Interviewer: The target is a CARD domain-containing protein from Candidatus Magasanikbacteria.

Its sequence is: MNNEEPTIQDVLVAVGNYATHTDQKLSELSTRLTKVEALMVTKDYLDTKLADLRGDMAVLTRKEDMKIKTLVDILADKKILTADDAKRIYAMEPFAQLAL

The starting minibinder is: SSSEILDILIYEISQQAERSEELIKKAEDILENGILSDEERKELKKFLKKQLKNFLIQGKIIIEIMKALGFSPEEIEVVLEIVKKVENKYNKVI

Folding the sequences together gives this model.
């Protein structure tokens, strides 16, 4: 037997080194995956909060627009606003754009 | 009465100003403490510009009602100062 052939011990060392490198890469991937999962939870929270903010403001804006319209309706019905003034105010945004 | 209508109009714009200030504070908190992409930051500021526009329109409508009812320039100025204060606060964030 010459020294150019790998021994069984040489093969076992190579397999051990491969297993060690594989374990290190798996641990590194696990750490990276945990960081990605934490970032995804944070982004989901922010996306939900932003969507809720937009929805709440849309509802509140519509309620405030309807409240002002109701005020104008009352003032026009009582003839405290003239018909011409009421018509001019009704033509203002947002009244012209509301789906009423 | 005219005095009652003035109180209602000032109360209304003051409530809307308070709502705007609460929105601005929430937006400042998200911008300072949130991890936002450049695109998300632009979209939040675009949303705030929309809310400022909506508020200015409400202020304009209230002022036009006051003009139509013959309120004095001094009475109208009260509402204008409320609107201007809120506009300035929006502009600091936008």
């Amino acid at each position: 037997m010459n020294n150019e052939e790998p021994t069984i011990q040489d093969v076992l060392v190579a397999v051990g080194n491969y297993a060690t490198h594989t374990d290190q890469k798996l641990s590194e991937l696990s750490t990276r995956l945990t960081k990605v999962e934490a970032l995804m939870v944070t982004k989901d929270y922010l996306d939900t909060k932003l969507a809720d903010l937009r929805g709440d403001m849309a509802v509140l804006t519509r309620k405030e627009d309807m409240k002002i319209k109701t005020l104008v309706d009352i003032l026009a019905d009582k003839k405290i606003l003239t018909a011409d003034d009421a018509k001019r105010i009704y033509a203002m945004e947002p009244f012209a754009q509301l789906a009423l | 009465s005219s005095s009652e209508i003035l109180d209602i109009l000032i109360y209304e714009i003051s409530q809307q100003a308070e709502r705007s200030e609460e929105l601005i504070k929430k937006a400042e908190d998200i911008l300072e403490n949130g991890i936002l992409s450049d695109e998300e930051r632009k979209e939040l500021k675009k949303f705030l510009k929309k809310q400022l526009k909506n508020f200015l329109i409400q202020g304009k409508i209230i002022i036009e009602i006051m003009k139509a009812l013959g309120f004095s320039p001094e009475e109208i100025e009260v509402v204008l100062e409320i609107v201007k204060k809120v506009e300035n606060k929006y502009n600091k964030v936008i």

Designer: Every structure and binding outcome here is computed rather than measured.

Interviewer: The first candidate is R19F. In the binder's first helix, Arg19 rests against target Leu60. What's the verdict?

Designer: Unfavourable, with weaker predicted binding, so the starting design remains the incumbent. The complex can't be placed reliably, leaving the new contacts unknown. The site may prefer a flexible, charged side chain to a rigid ring.

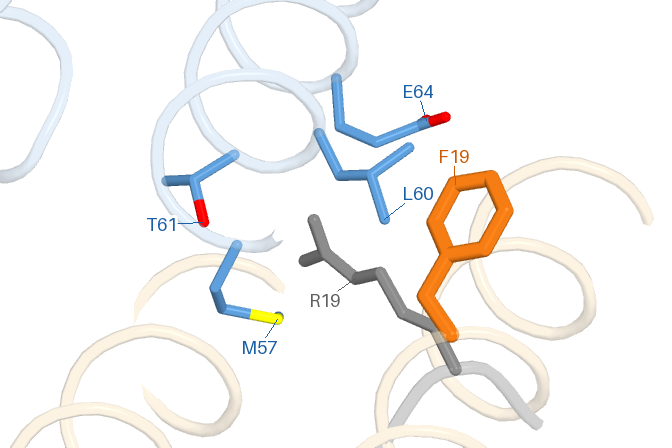
R19F with target Met57, Leu60, Thr61 and Glu64; close-ups show the old side chain in gray, the new in orange and target residues in blue. Only one of the repeated predictions is pictured each time, with dashes for its possible hydrogen bonds; a bond that most other predictions lack is treated as absent in the text.

Interviewer: E64D shortens the binder's Glu64, in the second helix, which forms a salt bridge with target Arg88 and touches Met92. Better, worse or tie?

Designer: Far worse in the prediction, with no dependable bound structure. Aspartate keeps the charge but is one carbon shorter, so reach probably matters.

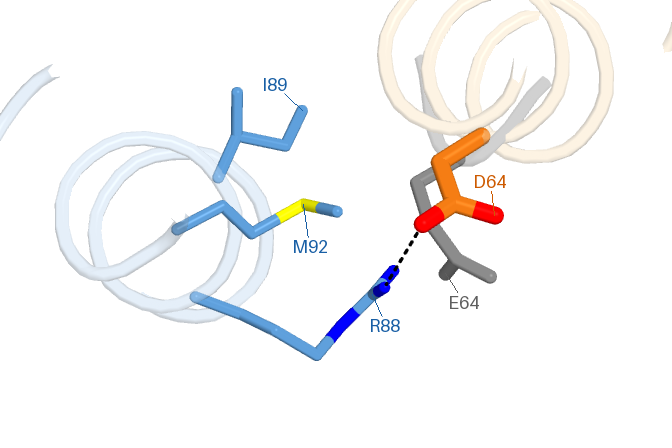
The binder's E64D edit beside target Arg88, Ile89 and Met92.

Interviewer: Leu44, in the same helix, only grazes target Leu50 and Arg54. How's binding affected by L44D?

Designer: It isn't, really, as modelled, and the incumbent stays. Asp44 meets target Leu50 and forms a salt bridge with Arg54. The cost of stripping water from those charges may cancel the gain from pairing them.

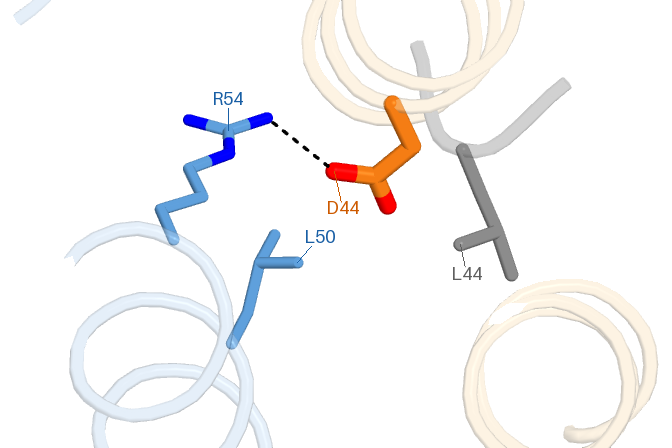
L44D with target Leu50 and Arg54.

Interviewer: In the binder's first helix, Glu12 pairs with target Lys67 and lies against Ile68. What's the verdict on E12K?

Designer: Strongly unfavourable: predicted binding is much weaker, and no trustworthy arrangement emerges. Reversing the charge likely turns attraction to target Lys67 into repulsion.

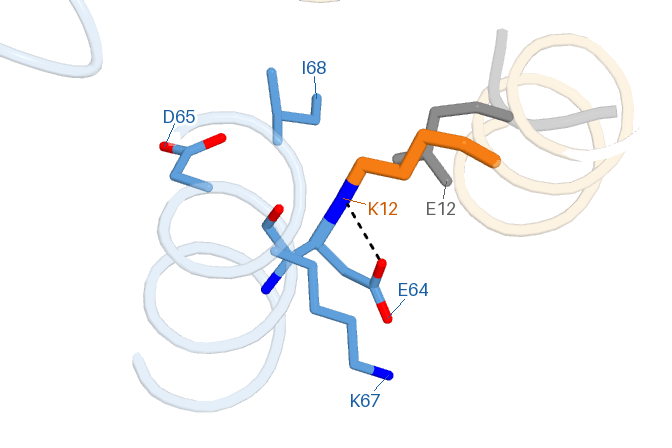
E12K with target Glu64, Asp65, Lys67 and Ile68.

Interviewer: The binder's Leu69, in the second helix, nestles against target Ile80 and Leu81. Would you tag L69Y better, worse or tie?

Designer: Worse, by a large computed margin. The binder's placement is uncertain, but I suspect tyrosine's bulky ring and polar hydroxyl fit poorly against those two hydrophobic loop residues.

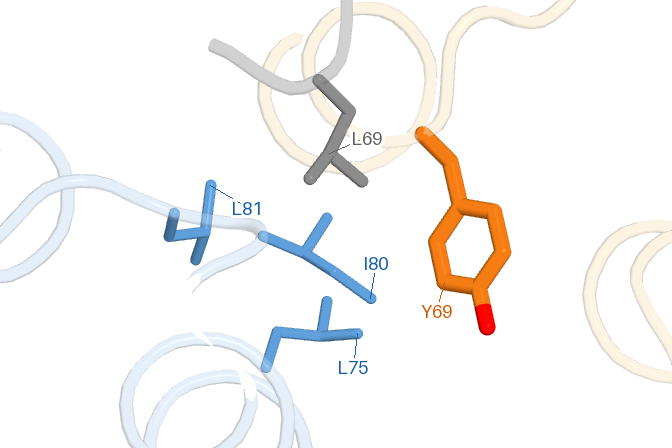
L69Y beside target Leu75, Ile80 and Leu81.

Interviewer: Lys60, also in the second helix, leans on target Met92. How does K60P affect binding?

Designer: Negatively, the prediction says, with no reliable contacts to inspect. Losing lysine's long, charged side chain may matter, and proline also tends to disrupt a helix.

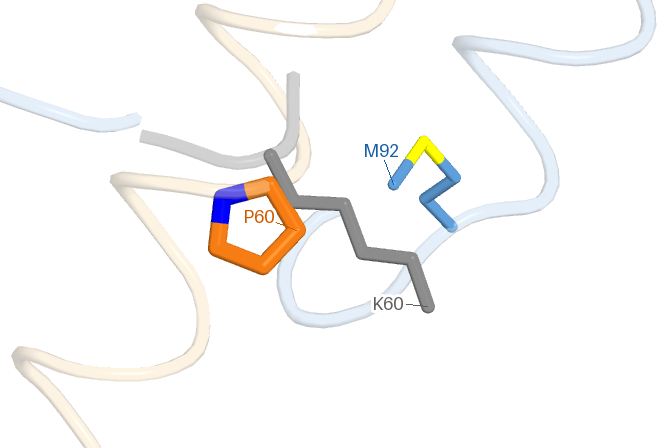
K60P next to target Met92.

Interviewer: Gln16, in the binder's first helix, touches the target's Glu64. What's the verdict on Q16A?

Designer: Unfavourable. Binding is expected to weaken, and the bound arrangement is unclear. Alanine is probably too short to reach that glutamate and offers it no polar partner.

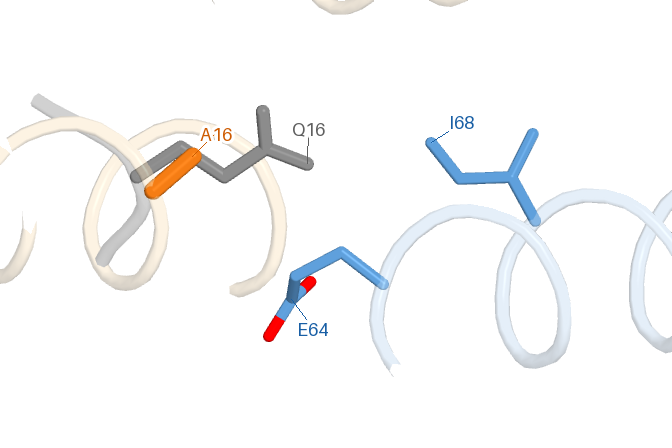
Q16A with target Glu64 and Ile68.

Interviewer: The binder's Gln51, in the second helix, sits against target Met57. Tag Q51S: better, worse or tie?

Designer: A predicted tie, so Gln51 stays. Serine still touches Met57. Elsewhere, binder Lys26 gains a salt bridge to target Asp56, while binder Ile35 and Lys50 meet target Thr42 and Met57, respectively. A small polar residue seems tolerated, though the extra contacts bring no clear benefit.

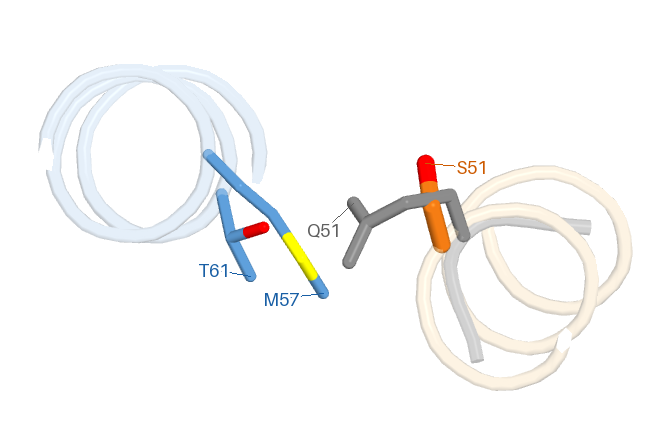
Q51S with target Met57 and Thr61.

Interviewer: K60I replaces the binder lysine beside target Met92 with isoleucine. How's binding affected?

Designer: Negatively, as computed, and the complex is too uncertain to read. With both proline and isoleucine losing ground, lysine's charge or its greater ease in a helix may be what counts.

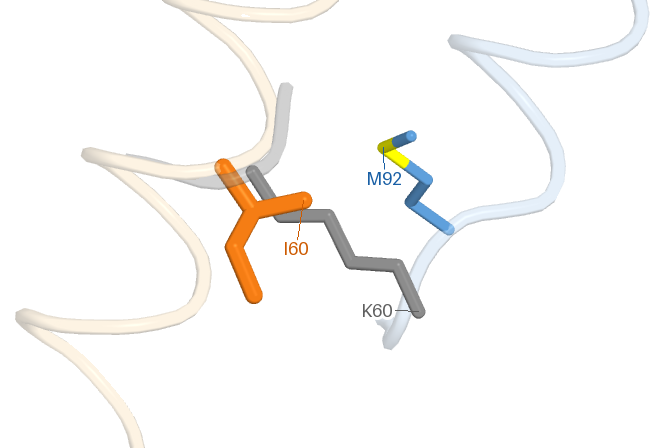
K60I next to target Met92.

Interviewer: Gly34, in the loop between the binder's first two helices, just brushes target Leu46. What's the verdict on G34L?

Designer: Favourable: predicted binding improves, and this candidate becomes the incumbent. Leu34 lies against target Tyr45 and Leu46. It plausibly covers hydrophobic surface that glycine, lacking a side chain, leaves exposed.

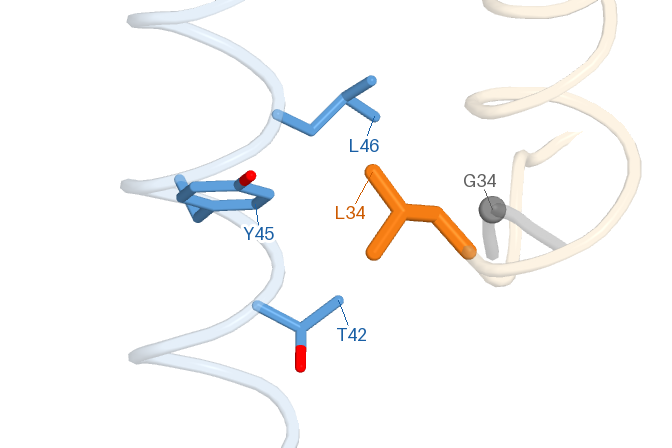
G34L with target Thr42, Tyr45 and Leu46.

Interviewer: With Leu34 in place, E64D comes up again. Binder Glu64 still pairs with target Arg88 and touches Met92. Better, worse or tie?

Designer: Far worse than the incumbent in the prediction, again without a credible bound structure. The same loss in both backgrounds strengthens the inference that glutamate's length matters.

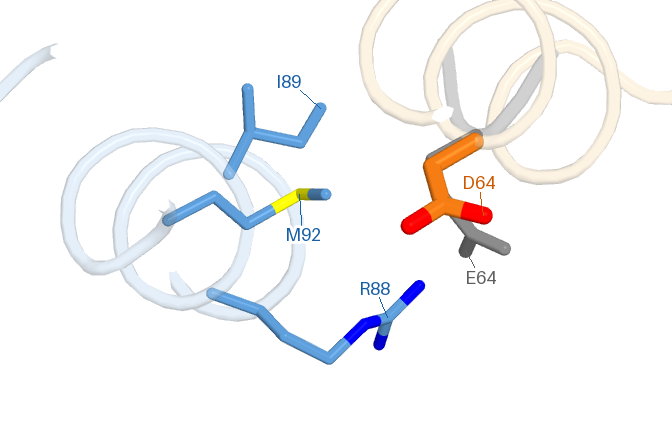
E64D in the Leu34 binder, with target Arg88, Ile89 and Met92.

Interviewer: Q51L puts leucine in place of the binder glutamine touching target Met57. What happens to binding?

Designer: It's predicted to weaken. Leu51 keeps that contact, and binder Lys26 and Lys50 pick up target Asp56 and Met57, respectively. Binder Leu23 loses target Leu53, while binder Glu40 moves clear of the like-charged target Asp47. These mixed changes don't explain the result, though serine's tie suggests a preference for polar residues here.

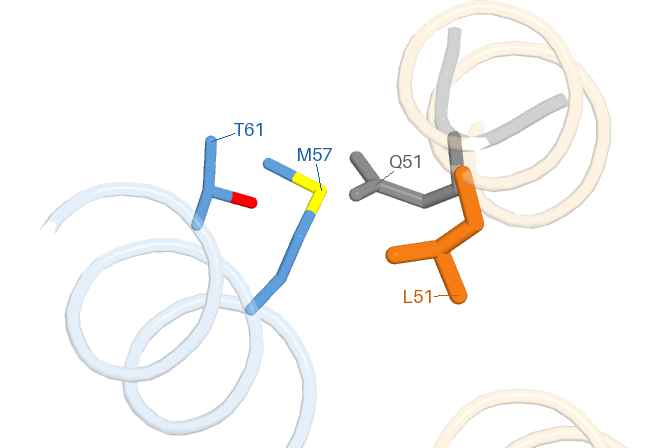
Q51L with target Met57 and Thr61.

Interviewer: Ala68, in the binder's second helix, abuts target Asp85. What's the verdict on A68I?

Designer: Unfavourable, with weaker modelled binding. Ile68 reaches target Leu81 and Ile89 as well as Asp85, but binder Lys60 loses target Met92, and binder Ile65 loses target Val72. The larger side chain may wedge the neighbouring surfaces apart.

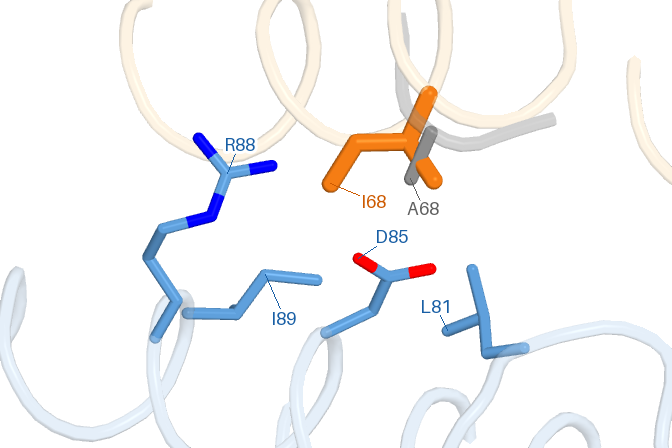
A68I among target Leu81, Asp85, Arg88 and Ile89.

Interviewer: In the incumbent's first helix, Lys26 rests on target Leu53. Is K26R better, worse or a tie?

Designer: Better, as predicted, so it joins G34L in the incumbent. Arg26 keeps Leu53 and adds a salt bridge to target Asp56. Binder Ile30 gains contact with target Leu50, while binder Glu40 and Lys60 lose target Leu46 and Met92, respectively. Arginine's broad charged tip may reach the aspartate more readily while its stem covers the leucine.

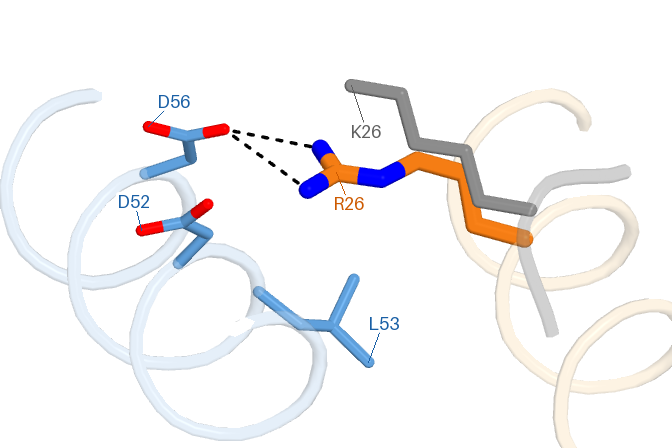
K26R with target Asp52, Leu53 and Asp56.

Interviewer: Ile8, early in that helix, contacts target Leu71. How's binding affected by I8L?

Designer: Hardly at all in the prediction, so Ile8 stays. Leucine touches the same residue, and binder Lys60 regains target Met92. The two similarly sized hydrophobic side chains seem interchangeable here.

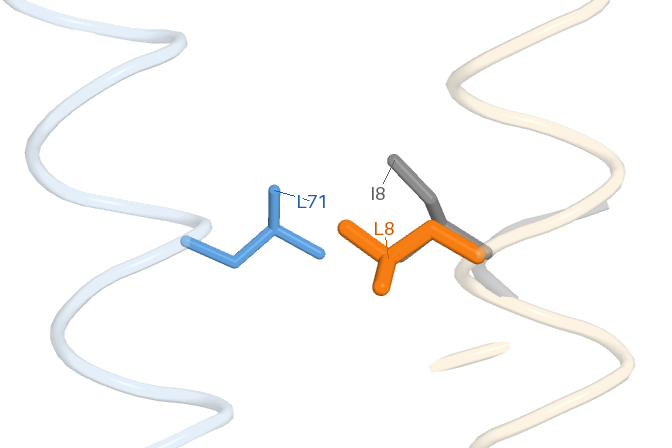
I8L beside target Leu71.

Interviewer: Asn54, in the binder's second helix, makes only glancing contact with target Thr61. What's the verdict on N54H?

Designer: Favourable: computed binding improves, and the edit is kept. His54 settles against target Thr61 and Glu64 and forms a hydrogen bond with Asp65. Its ring probably fills the space better while staying polar enough for these acidic neighbours.

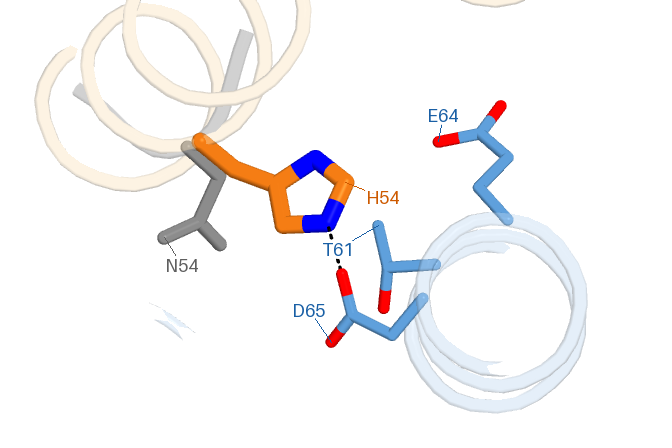
N54H with target Thr61, Glu64 and Asp65.

Interviewer: Which design is best overall?

Designer: The one carrying G34L, K26R and N54H. It is predicted to bind far better than the start, with a confidently modelled interface.

Its sequence is: SSSEILDILIYEISQQAERSEELIKRAEDILENLILSDEERKELKKFLKKQLKHFLIQGKIIIEIMKALGFSPEEIEVVLEIVKKVENKYNKVI

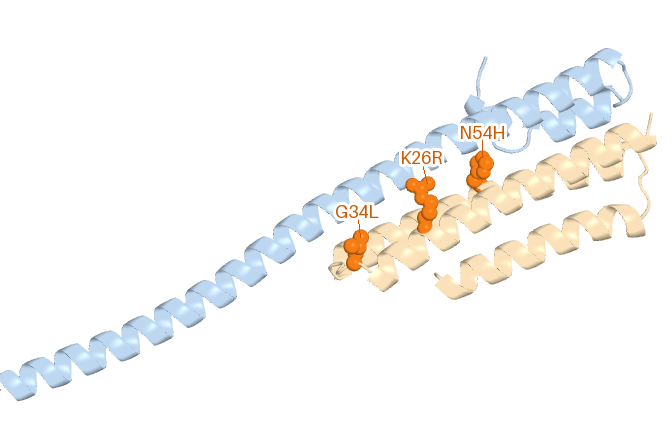
The whole final complex, with the target in pale blue, the binder in pale orange and the G34L, K26R and N54H side chains as orange spheres.

Interviewer: What does this target want from a binder?

Designer: The predictions favour a long hydrophobic face with well-placed polar partners. On the binder, that means leucine at 34 for target Tyr45 and Leu46, isoleucine or leucine at 8 for target Leu71, and leucine at 69 for target Ile80 and Leu81. Binder Leu23, Phe47, Ile61, Ile62 and Ile65 also line that face, though no edit tests them.

Among charges, they favour binder Glu12 opposite target Lys67, Arg26 opposite target Asp56, and Glu64 opposite target Arg88. Binder Arg19 pairs with the target's Glu64 in the final model, with binder Gln16 alongside. Histidine at binder position 54 suits target Thr61 and Asp65, and position 51 does best with a polar residue. Binder Lys60 is worth keeping, although its contact with target Met92 seems dispensable.

The predictions argue most strongly against reversing the binder's charge at 12, shortening its glutamate at 64 or putting tyrosine at 69. They also disfavour alanine at 16, phenylalanine at 19, leucine at 51, proline or isoleucine at 60, and isoleucine in place of the small Ala68.